What a loop-rich face of an MBL-fold hydrolase asks of a small helical binder

The target is an MBL fold metallo-hydrolase from Planctomycetota, and the sequence shown may be one domain of it. The binder covers a patch made mostly of loops, with one short stretch of helix. The patch is mixed in character: exposed greasy side chains sit beside acidic ones, an arginine, and stretches of bare backbone that can accept or offer hydrogen bonds. The binder is an 83-residue minibinder built from helices. Everything here, structures and binding outcomes alike, was computed, and nothing was measured at the bench.

Target sequence: MHADQTRQPANTDGGGPAPVVTCRGFALGPFETNCYVVGVEGSTACWIVDAGYEPGELIGAVREAGLTPAALILTHAHADHIAGVREVREAFPGTPVWMHEAEREWMKDPQLNLSANIGLAVTAPPPDATLGHGQELELEGTRWRVFHTPGHSPGGITLSCAEAGVALVGDSLFAGSIGRTDFVGSSHETLLASIRDHLYTLPDATVVLPGHGPQTTVGQEKRHNPFVRAD
Starting binder sequence: MKEELKRVKRIKKKIKKEYKKLKKSGKITENEYRIYLLKALIFAFEDGEQRLISKNPTEEQLKAVFEEFEGYEKELEEIKKSQ

Predicted complex (target, then binder):
Amino acid sequence: MHADQTRQPANTDGGGPAPVVTCRGFALGPFETNCYVVGVEGSTACWIVDAGYEPGELIGAVREAGLTPAALILTHAHADHIAGVREVREAFPGTPVWMHEAEREWMKDPQLNLSANIGLAVTAPPPDATLGHGQELELEGTRWRVFHTPGHSPGGITLSCAEAGVALVGDSLFAGSIGRTDFVGSSHETLLASIRDHLYTLPDATVVLPGHGPQTTVGQEKRHNPFVRAD
Amino acid sequence: MKEELKRVKRIKKKIKKEYKKLKKSGKITENEYRIYLLKALIFAFEDGEQRLISKNPTEEQLKAVFEEFEGYEKELEEIKKSQ
Repeated sequence: MHADQTRQPANTDGGGPAPVVTCRGFALGPFETNCYVVGVEGSTACWIVDAGYEPGELIGAVREAGLTPAALILTHAHADHIAGVREVREAFPGTPVWMHEAEREWMKDPQLNLSANIGLAVTAPPPDATLGHGQELELEGTRWRVFHTPGHSPGGITLSCAEAGVALVGDSLFAGSIGRTDFVGSSHETLLASIRDHLYTLPDATVVLPGHGPQTTVGQEKRHNPFVRAD
Repeated sequence: MKEELKRVKRIKKKIKKEYKKLKKSGKITENEYRIYLLKALIFAFEDGEQRLISKNPTEEQLKAVFEEFEGYEKELEEIKKSQ
């Protein structure tokens, strides 16, 4: 597996050097689920965003870089995004788990998180706190906003740093595609609304870091995505 | 198009490797191994289908992908009928 890194300087209103947001992606497990280490250059605090199967490479990278996770944030609770939560918590004790309330019960329910059907039943501990639409988060001087972007799942979220021009969107929007909507708790109409209302309203240059596949930009997808275009 | 086909092929290989490990561990029977492997392959195909179609594949490319998927579904149904 190869980790990808995106570096994005944040546009701040301060007079000092702008902080540089880093996002390292790790395609974990047999489904190649993108899990991210989000940090700021010169700082040791980070976020881990999603925790896939066999997260050892991600855990090792965090340790090698001397980083300390301030949170493990889950974009949604399908099995391939939560399978490694216990391992991450064991590796970094005290790291809080944050996610949207709508999927709290999915952490303990292999039927809801879709792991039971493939014989790889996944459970994970419950979140320590929940995130809601419009909530602001802070990582080492960078400001992030949570968007509730349901449709692929009822509790899908997007993390956006406007100053750095980056959004981690989970399984809502992909390069040239969108998340599936044929699962329990999904809705195609809801997903299209989430993308149009909360992702396509971000600046065109915003880098989209998806839960699967390569990164893209808001502008690329608005103009060319065959499943959802800007109106 | 080439990149999406490479990704599908890579994911299939990883799924096959994972389920071979699970079988070798002795935790599942041969029939359980085949059932879960087929379900995982079908799931992964359905996951990637939208991206493949969006690249405007030729009829020949699309036929080959769907034939493989249909083969997995048929085999899974045959196993279920024999139980």

Two binder helices face the target. Helix 1 runs along the target's Pro30, Phe31 and Glu32, with Glu54 and Leu120 close by. Its Arg10 and Lys14 form salt bridges with Glu32, and its Lys21 forms one with Glu54. Helix 2 crosses the target's Ile118 and Gly119, then reaches Phe174, Gly176, Ile178, Arg180 and Phe183. Helix 3 makes no steady contact with the target. Each variant below is compared with the baseline, meaning the best design so far, and a change is carried forward only when the text says so.

1. The Phe43 to Leu form of the binder is predicted to grip the target more tightly than the starting design, so it becomes the baseline. Residue 43 sits on helix 2, where phenylalanine lies against the target's Phe31 and Phe183 while its backbone hydrogen-bonds to Arg180. Leucine keeps all of these contacts. Elsewhere, the binder's Ser54 gains a contact with Gly176 and Ala40 loses one with Ile118. Such small shifts don't clearly explain the gain; what they do show is that a smaller, non-aromatic side chain can fill this spot.

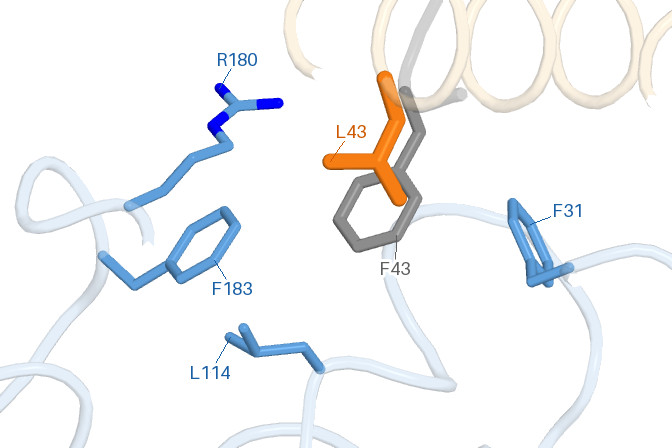
Phe43 to Leu on the binder, with the old side chain in gray, the new one in orange, and the target's Phe31, Leu114, Arg180 and Phe183 in blue. Dashes in these pictures mark polar contacts in a single prediction; the text counts only contacts that most of the models share.

2. Glu18 to Phe, set against the baseline, comes out better in the computed comparison, and it is carried forward. On helix 1, the original glutamate touches the target's Pro30 but also sits near Glu54, a residue of the same negative charge. Phenylalanine keeps Pro30 and adds Tyr53, Glu54 and Leu120. A likely reason is that the change removes a repulsion and puts a broad greasy ring on a largely greasy spot. Small losses nearby, including Leu22's contact with Leu120, don't cancel the predicted gain.

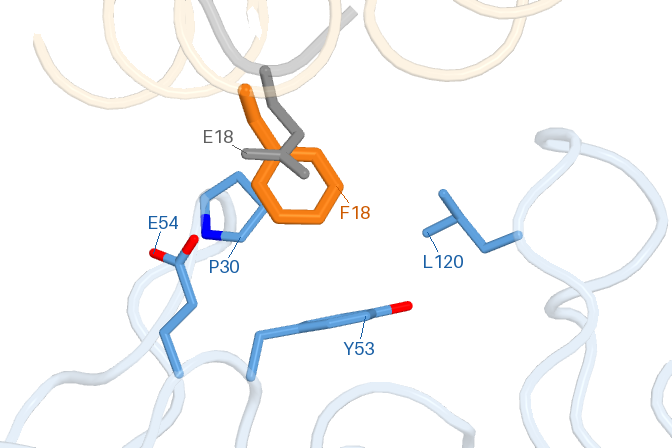
Glu18 to Phe on the binder, beside the target's Pro30, Tyr53, Glu54 and Leu120.

3. Introducing Val65 to Ile is expected to leave binding to the target intact, and the baseline stays as it was. Residue 65 is on helix 3, away from the interface, and neither valine nor isoleucine steadily touches the target. The two side chains are also alike, both greasy and branched, with isoleucine slightly larger. A quiet result is what one would expect from so mild a swap at a distance.

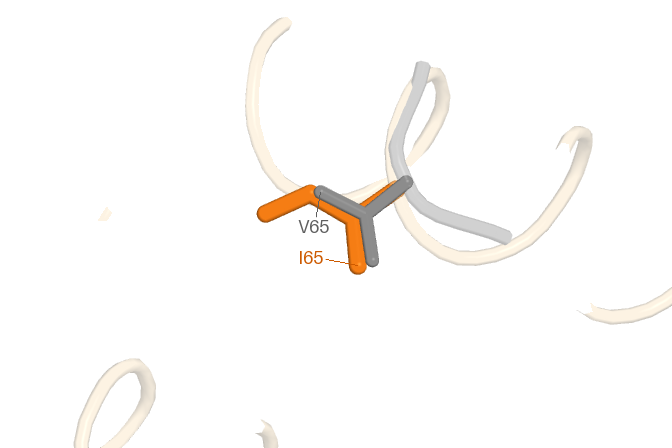
Val65 to Ile on the binder, with no target residue close enough to be drawn.

4. The Lys14 to Leu form of the binder is predicted to grip the target just as tightly as the baseline, which is kept. Lysine 14, on helix 1, rests on the target's Pro30 and forms a salt bridge with Glu32. Leucine gives up the salt bridge but still lies against both residues. The inference is that this charge pair adds little overall, or that leucine's greasy contact makes up for it.

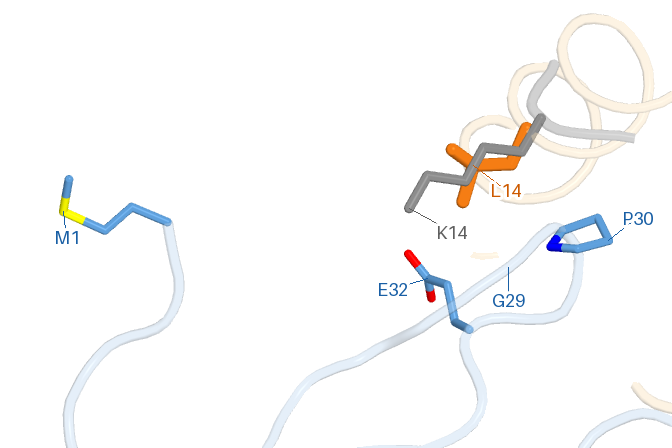
Lys14 to Leu on the binder, near the target's Met1, Gly29, Pro30 and Glu32.

5. For Tyr36 to Phe, the computed comparison with the baseline reads as equivalent, so the baseline doesn't move. On helix 2, Tyr36 lies across the target's Asn117, Ile118 and Gly119. Phenylalanine, which is tyrosine without its hydroxyl, loses the contact with Asn117 but keeps the other two. This suggests that the ring matters more here than the hydroxyl does.

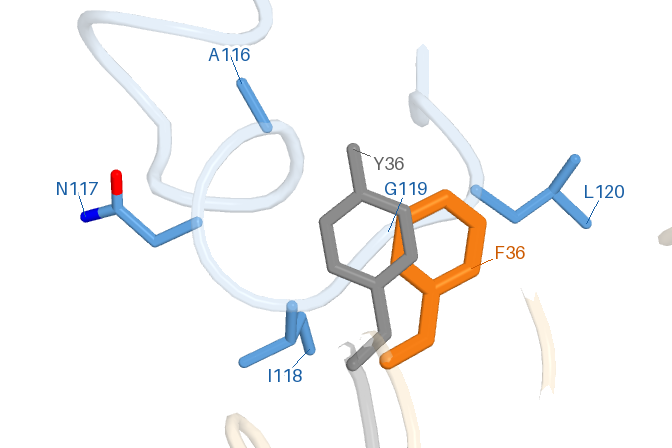
Tyr36 to Phe on the binder, over the target's Ala116, Asn117, Ile118, Gly119 and Leu120.

6. Introducing Lys14 to Arg, Glu46 to Ala and Ser54 to Val together is predicted to lower binding to the target, and the baseline stands. Arg14 swaps the salt bridge with Glu32 for hydrogen bonds to the backbone of Ala27 and Gly29. Ala46 can't form the salt bridge that Glu46 makes with the target's Arg180. Val54 loses the side-chain hydrogen bond to Gly176's backbone, along with the contacts to Pro226 and Phe227. The two losses on helix 2 are plausible causes, but this variant can't separate them.

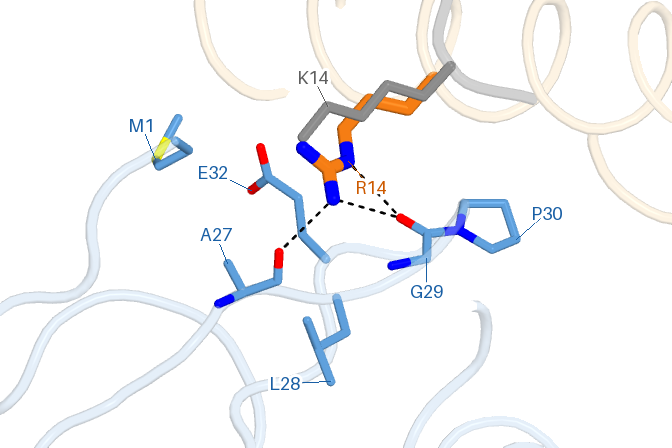
Lys14 to Arg on the binder, near the target's Met1, Ala27, Leu28, Gly29, Pro30 and Glu32.

7. The form of the binder carrying Ile11 to Glu, Phe18 to Leu and Lys39 to Gly is predicted to grip the target far less tightly, and the baseline is kept. Glu11 brings a negative charge up to the target's Glu32 and loses Phe31. Leu18 keeps Pro30 but gives up Tyr53, Glu54 and Leu120. Gly39 has no side chain and may loosen helix 2. Each change could plausibly hurt, and the large predicted drop can't be pinned on any one of them.

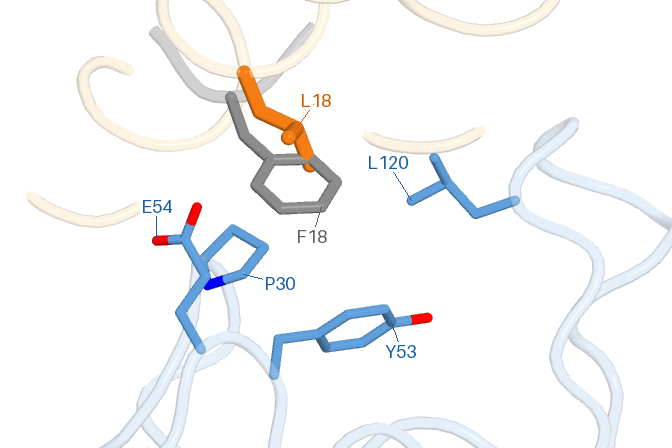
Phe18 to Leu on the binder, beside the target's Pro30, Tyr53, Glu54 and Leu120.

8. Ala40 to Leu, measured in the model against the baseline, comes out far worse, and the baseline is unchanged. Alanine 40, on helix 2, sits snugly against the target's Ile118. Leucine keeps that contact and adds Phe31, yet the binder's Ile11 and Ile15 both lose their own contacts with Phe31. The likely reason is size: the added bulk seems to disturb the packing from helix 1.

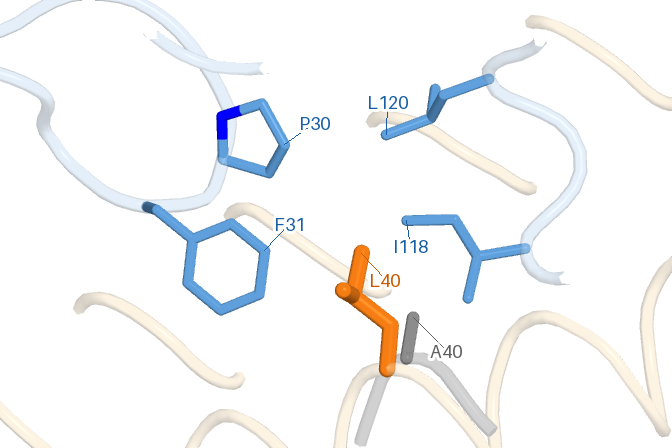
Ala40 to Leu on the binder, facing the target's Pro30, Phe31, Ile118 and Leu120.

9. Introducing Asp47 to Tyr is predicted to lower binding to the target, so the baseline remains. Aspartate 47, on helix 2, only grazes the target's Arg180. Tyrosine reaches further and lies against Phe174 and His212, while the neighbouring Arg51 of the binder loses its contact with Phe174. One reading is that the large ring competes with Arg51 for the same spot. New contacts don't guarantee a better predicted result.

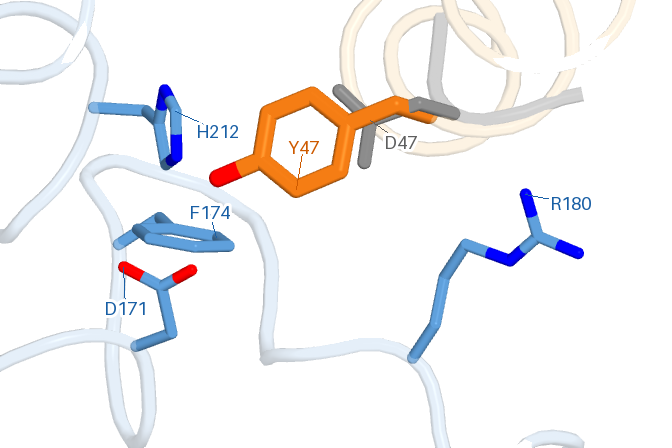
Asp47 to Tyr on the binder, near the target's Asp171, Phe174, Arg180 and His212.

10. The Ile11 to Pro form of the binder is predicted to grip the target less tightly than the baseline, which carries on. Ile11 sits on helix 1 against the target's Phe31 and Glu32. Proline leaves only glancing contact with Glu32 and Pro30, and the binder's Arg10 and Lys14 lose some packing too. Proline fits poorly inside a helix, so a disturbed helix 1 is a reasonable explanation.

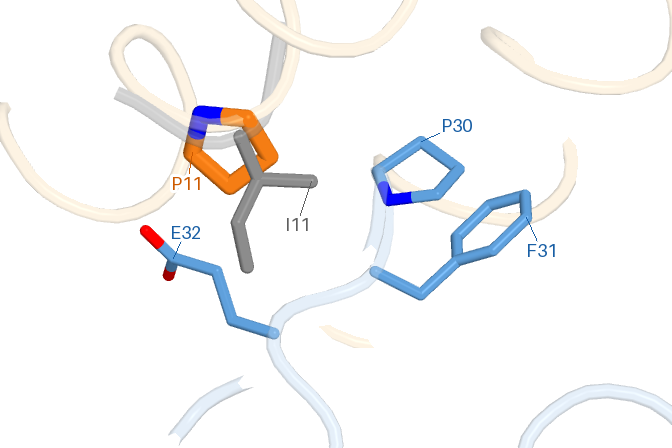
Ile11 to Pro on the binder, near the target's Pro30, Phe31 and Glu32.

11. Lys14 to Tyr, Ile15 to Leu and Leu43 to Ile, taken together against the baseline, are computed to be far worse, and none is kept. Tyr14 trades the Glu32 salt bridge for a hydrogen bond to the target's Glu54 and contact with Gly29 and Pro30. Leu15 keeps Pro30 but loses Phe31. Ile43 keeps Phe31 but loses Phe183 and the backbone hydrogen bond to Arg180. Weakened contact with the greasy Phe31 and Phe183 may contribute, though the share of each change is unknown.

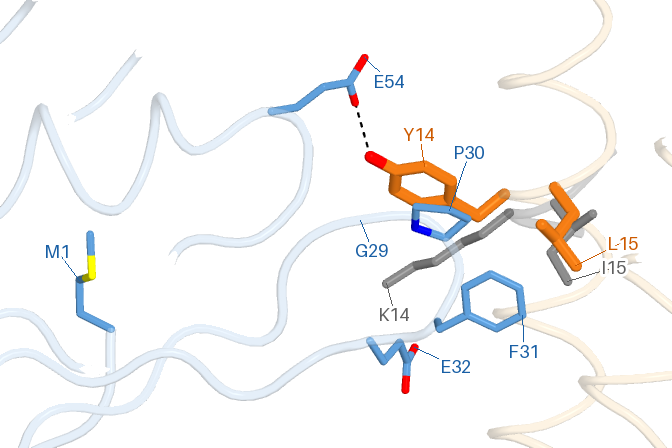
Lys14 to Tyr and Ile15 to Leu on the binder, near the target's Met1, Gly29, Pro30, Phe31, Glu32 and Glu54.

12. Introducing Arg10 to Lys, Ile11 to Arg and Tyr36 to Leu together is predicted to lower binding to the target by a large margin, and the baseline holds. Lys10 keeps its contact and salt bridge with Glu32. Arg11 only brushes the target's Pro30, Phe31 and Glu32, where isoleucine sat firmly. Leu36 keeps Ile118 and Gly119 but loses Asn117, along with the aromatic ring. Changes 11 and 36 look the more suspect, but no variant here splits them.

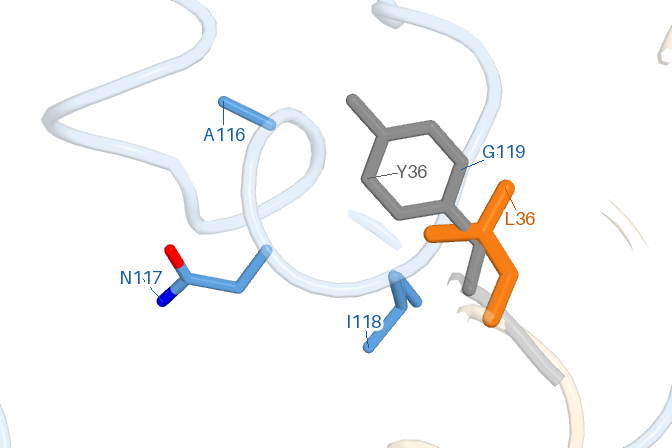
Tyr36 to Leu on the binder, over the target's Ala116, Asn117, Ile118 and Gly119.

13. The Arg7 to Lys form of the binder is predicted to grip the target just as tightly as the baseline, which is retained. Arginine 7, near the start of helix 1, makes only light contact with the target's Phe31, Glu32, His212 and Gly213. Lysine keeps the positive charge and a faint touch on Glu32 and Gly213. With so little resting on this side chain, a neutral result makes sense.

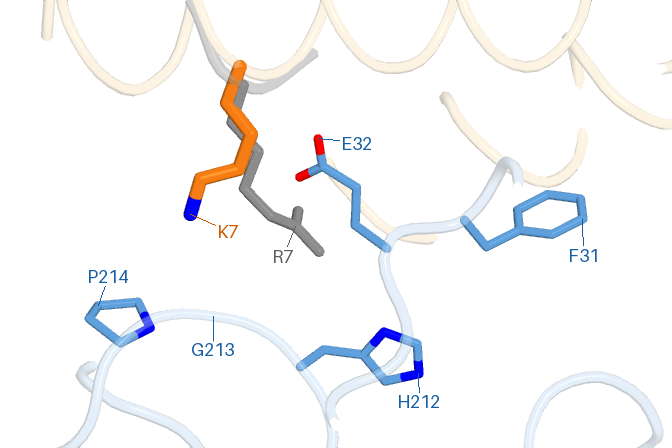
Arg7 to Lys on the binder, near the target's Phe31, Glu32, His212, Gly213 and Pro214.

14. Gln50 to Leu, compared with the baseline, is computed to be far worse, and it is dropped. On helix 2, the side chain of Gln50 hydrogen-bonds to the target's Ser177 and to the backbone of Ile178, and it also lies against Phe227. Leucine keeps no steady contact at all. Its side chain can't form hydrogen bonds, so the lost polar pairing is the likeliest reason for the drop.

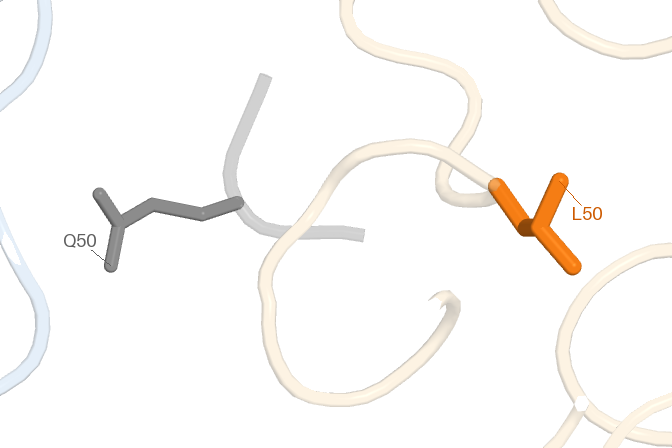
Gln50 to Leu, with the old binder laid onto the new pose and no target residue close enough to be drawn.

15. Introducing Phe18 to Asn is predicted to lower binding to the target, and the baseline keeps its phenylalanine. Asparagine still touches the target's Pro30 but loses Tyr53, Glu54 and Leu120. The binder's Lys39 gains a hydrogen bond to Asn117, which doesn't rescue the prediction. A small polar side chain probably offers too little greasy surface here.

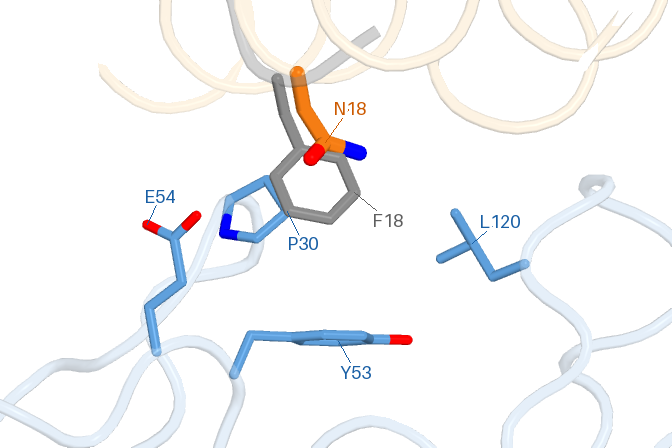
Phe18 to Asn on the binder, beside the target's Pro30, Tyr53, Glu54 and Leu120.

16. The form of the binder carrying Val65 to Ile, Phe69 to Leu and Glu75 to Ala is predicted to grip the target more tightly, and all three changes enter the baseline. They lie on helix 3, and none steadily touches the target before or after. At the interface, Arg51 gains a hydrogen bond to the backbone of His212, while Leu43 loses contact with Phe31. Val65 to Ile was neutral alone, so the gain probably needs one or both of the others. The contacts don't say how.

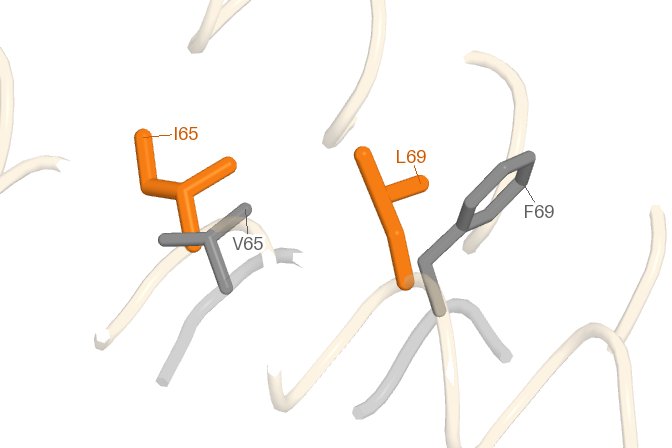
Val65 to Ile and Phe69 to Leu on the binder, with no target residue close enough to be drawn.

17. Leu43 to Ile, Gln50 to Arg and Arg51 to Pro, tested together against this updated baseline, come out far worse in the computed ranking, and the baseline stands. Ile43 loses the target's Phe183, though its backbone hydrogen-bonds to Arg180. Arg50 gives up the hydrogen bonds of Gln50 and merely grazes Ser177. Pro51 loses Phe174 and His212 entirely. Proline within helix 2 may be disruptive, but the blame can't be divided.

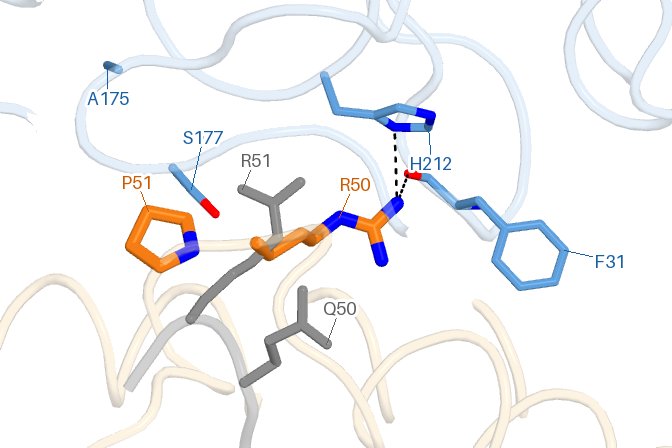
Gln50 to Arg and Arg51 to Pro, with the old binder laid onto the new pose, near the target's Phe31, Ala175, Ser177 and His212.

The best design overall is therefore the baseline from the sixteenth variant. It carries Glu18 to Phe, Phe43 to Leu, Val65 to Ile, Phe69 to Leu and Glu75 to Ala, and it is predicted to bind far better than the starting design.

Final binder sequence: MKEELKRVKRIKKKIKKFYKKLKKSGKITENEYRIYLLKALILAFEDGEQRLISKNPTEEQLKAIFEELEGYEKALEEIKKSQ

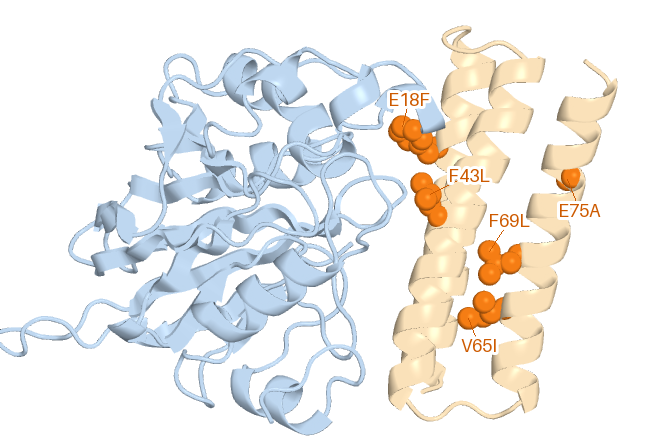
The whole final complex, with the target in pale blue, the binder in pale orange, and the side chains that differ from the start as orange spheres.

What does this target want from a binder? On helix 1, the predictions favor greasy side chains facing the target's Pro30, Phe31 and Tyr53. Phenylalanine at 18 is preferred to glutamate or asparagine, and isoleucine at 11 to proline. Glutamate and arginine at 11 appear only in groups that fare far worse, so the case against them is weaker. Position 14 is forgiving, since leucine does as well as lysine, and position 7 accepts either arginine or lysine.

On helix 2, the predictions favor a small residue at 40 and glutamine at 50, where the target offers hydrogen-bonding partners. Position 36 accepts tyrosine or phenylalanine. Leucine at 43 is preferred to phenylalanine, while isoleucine there has been seen only in failing groups. Glu46, Ser54 and Arg51 make sensible polar contacts worth keeping, though none has been tested alone.

The things to avoid are extra bulk at 40, a large ring at 47, proline within the contacting helices, and negative charge near the target's Glu32 and Glu54. Helix 3 deserves attention too: changes far from the interface can shift the prediction, even when the contacts don't reveal why.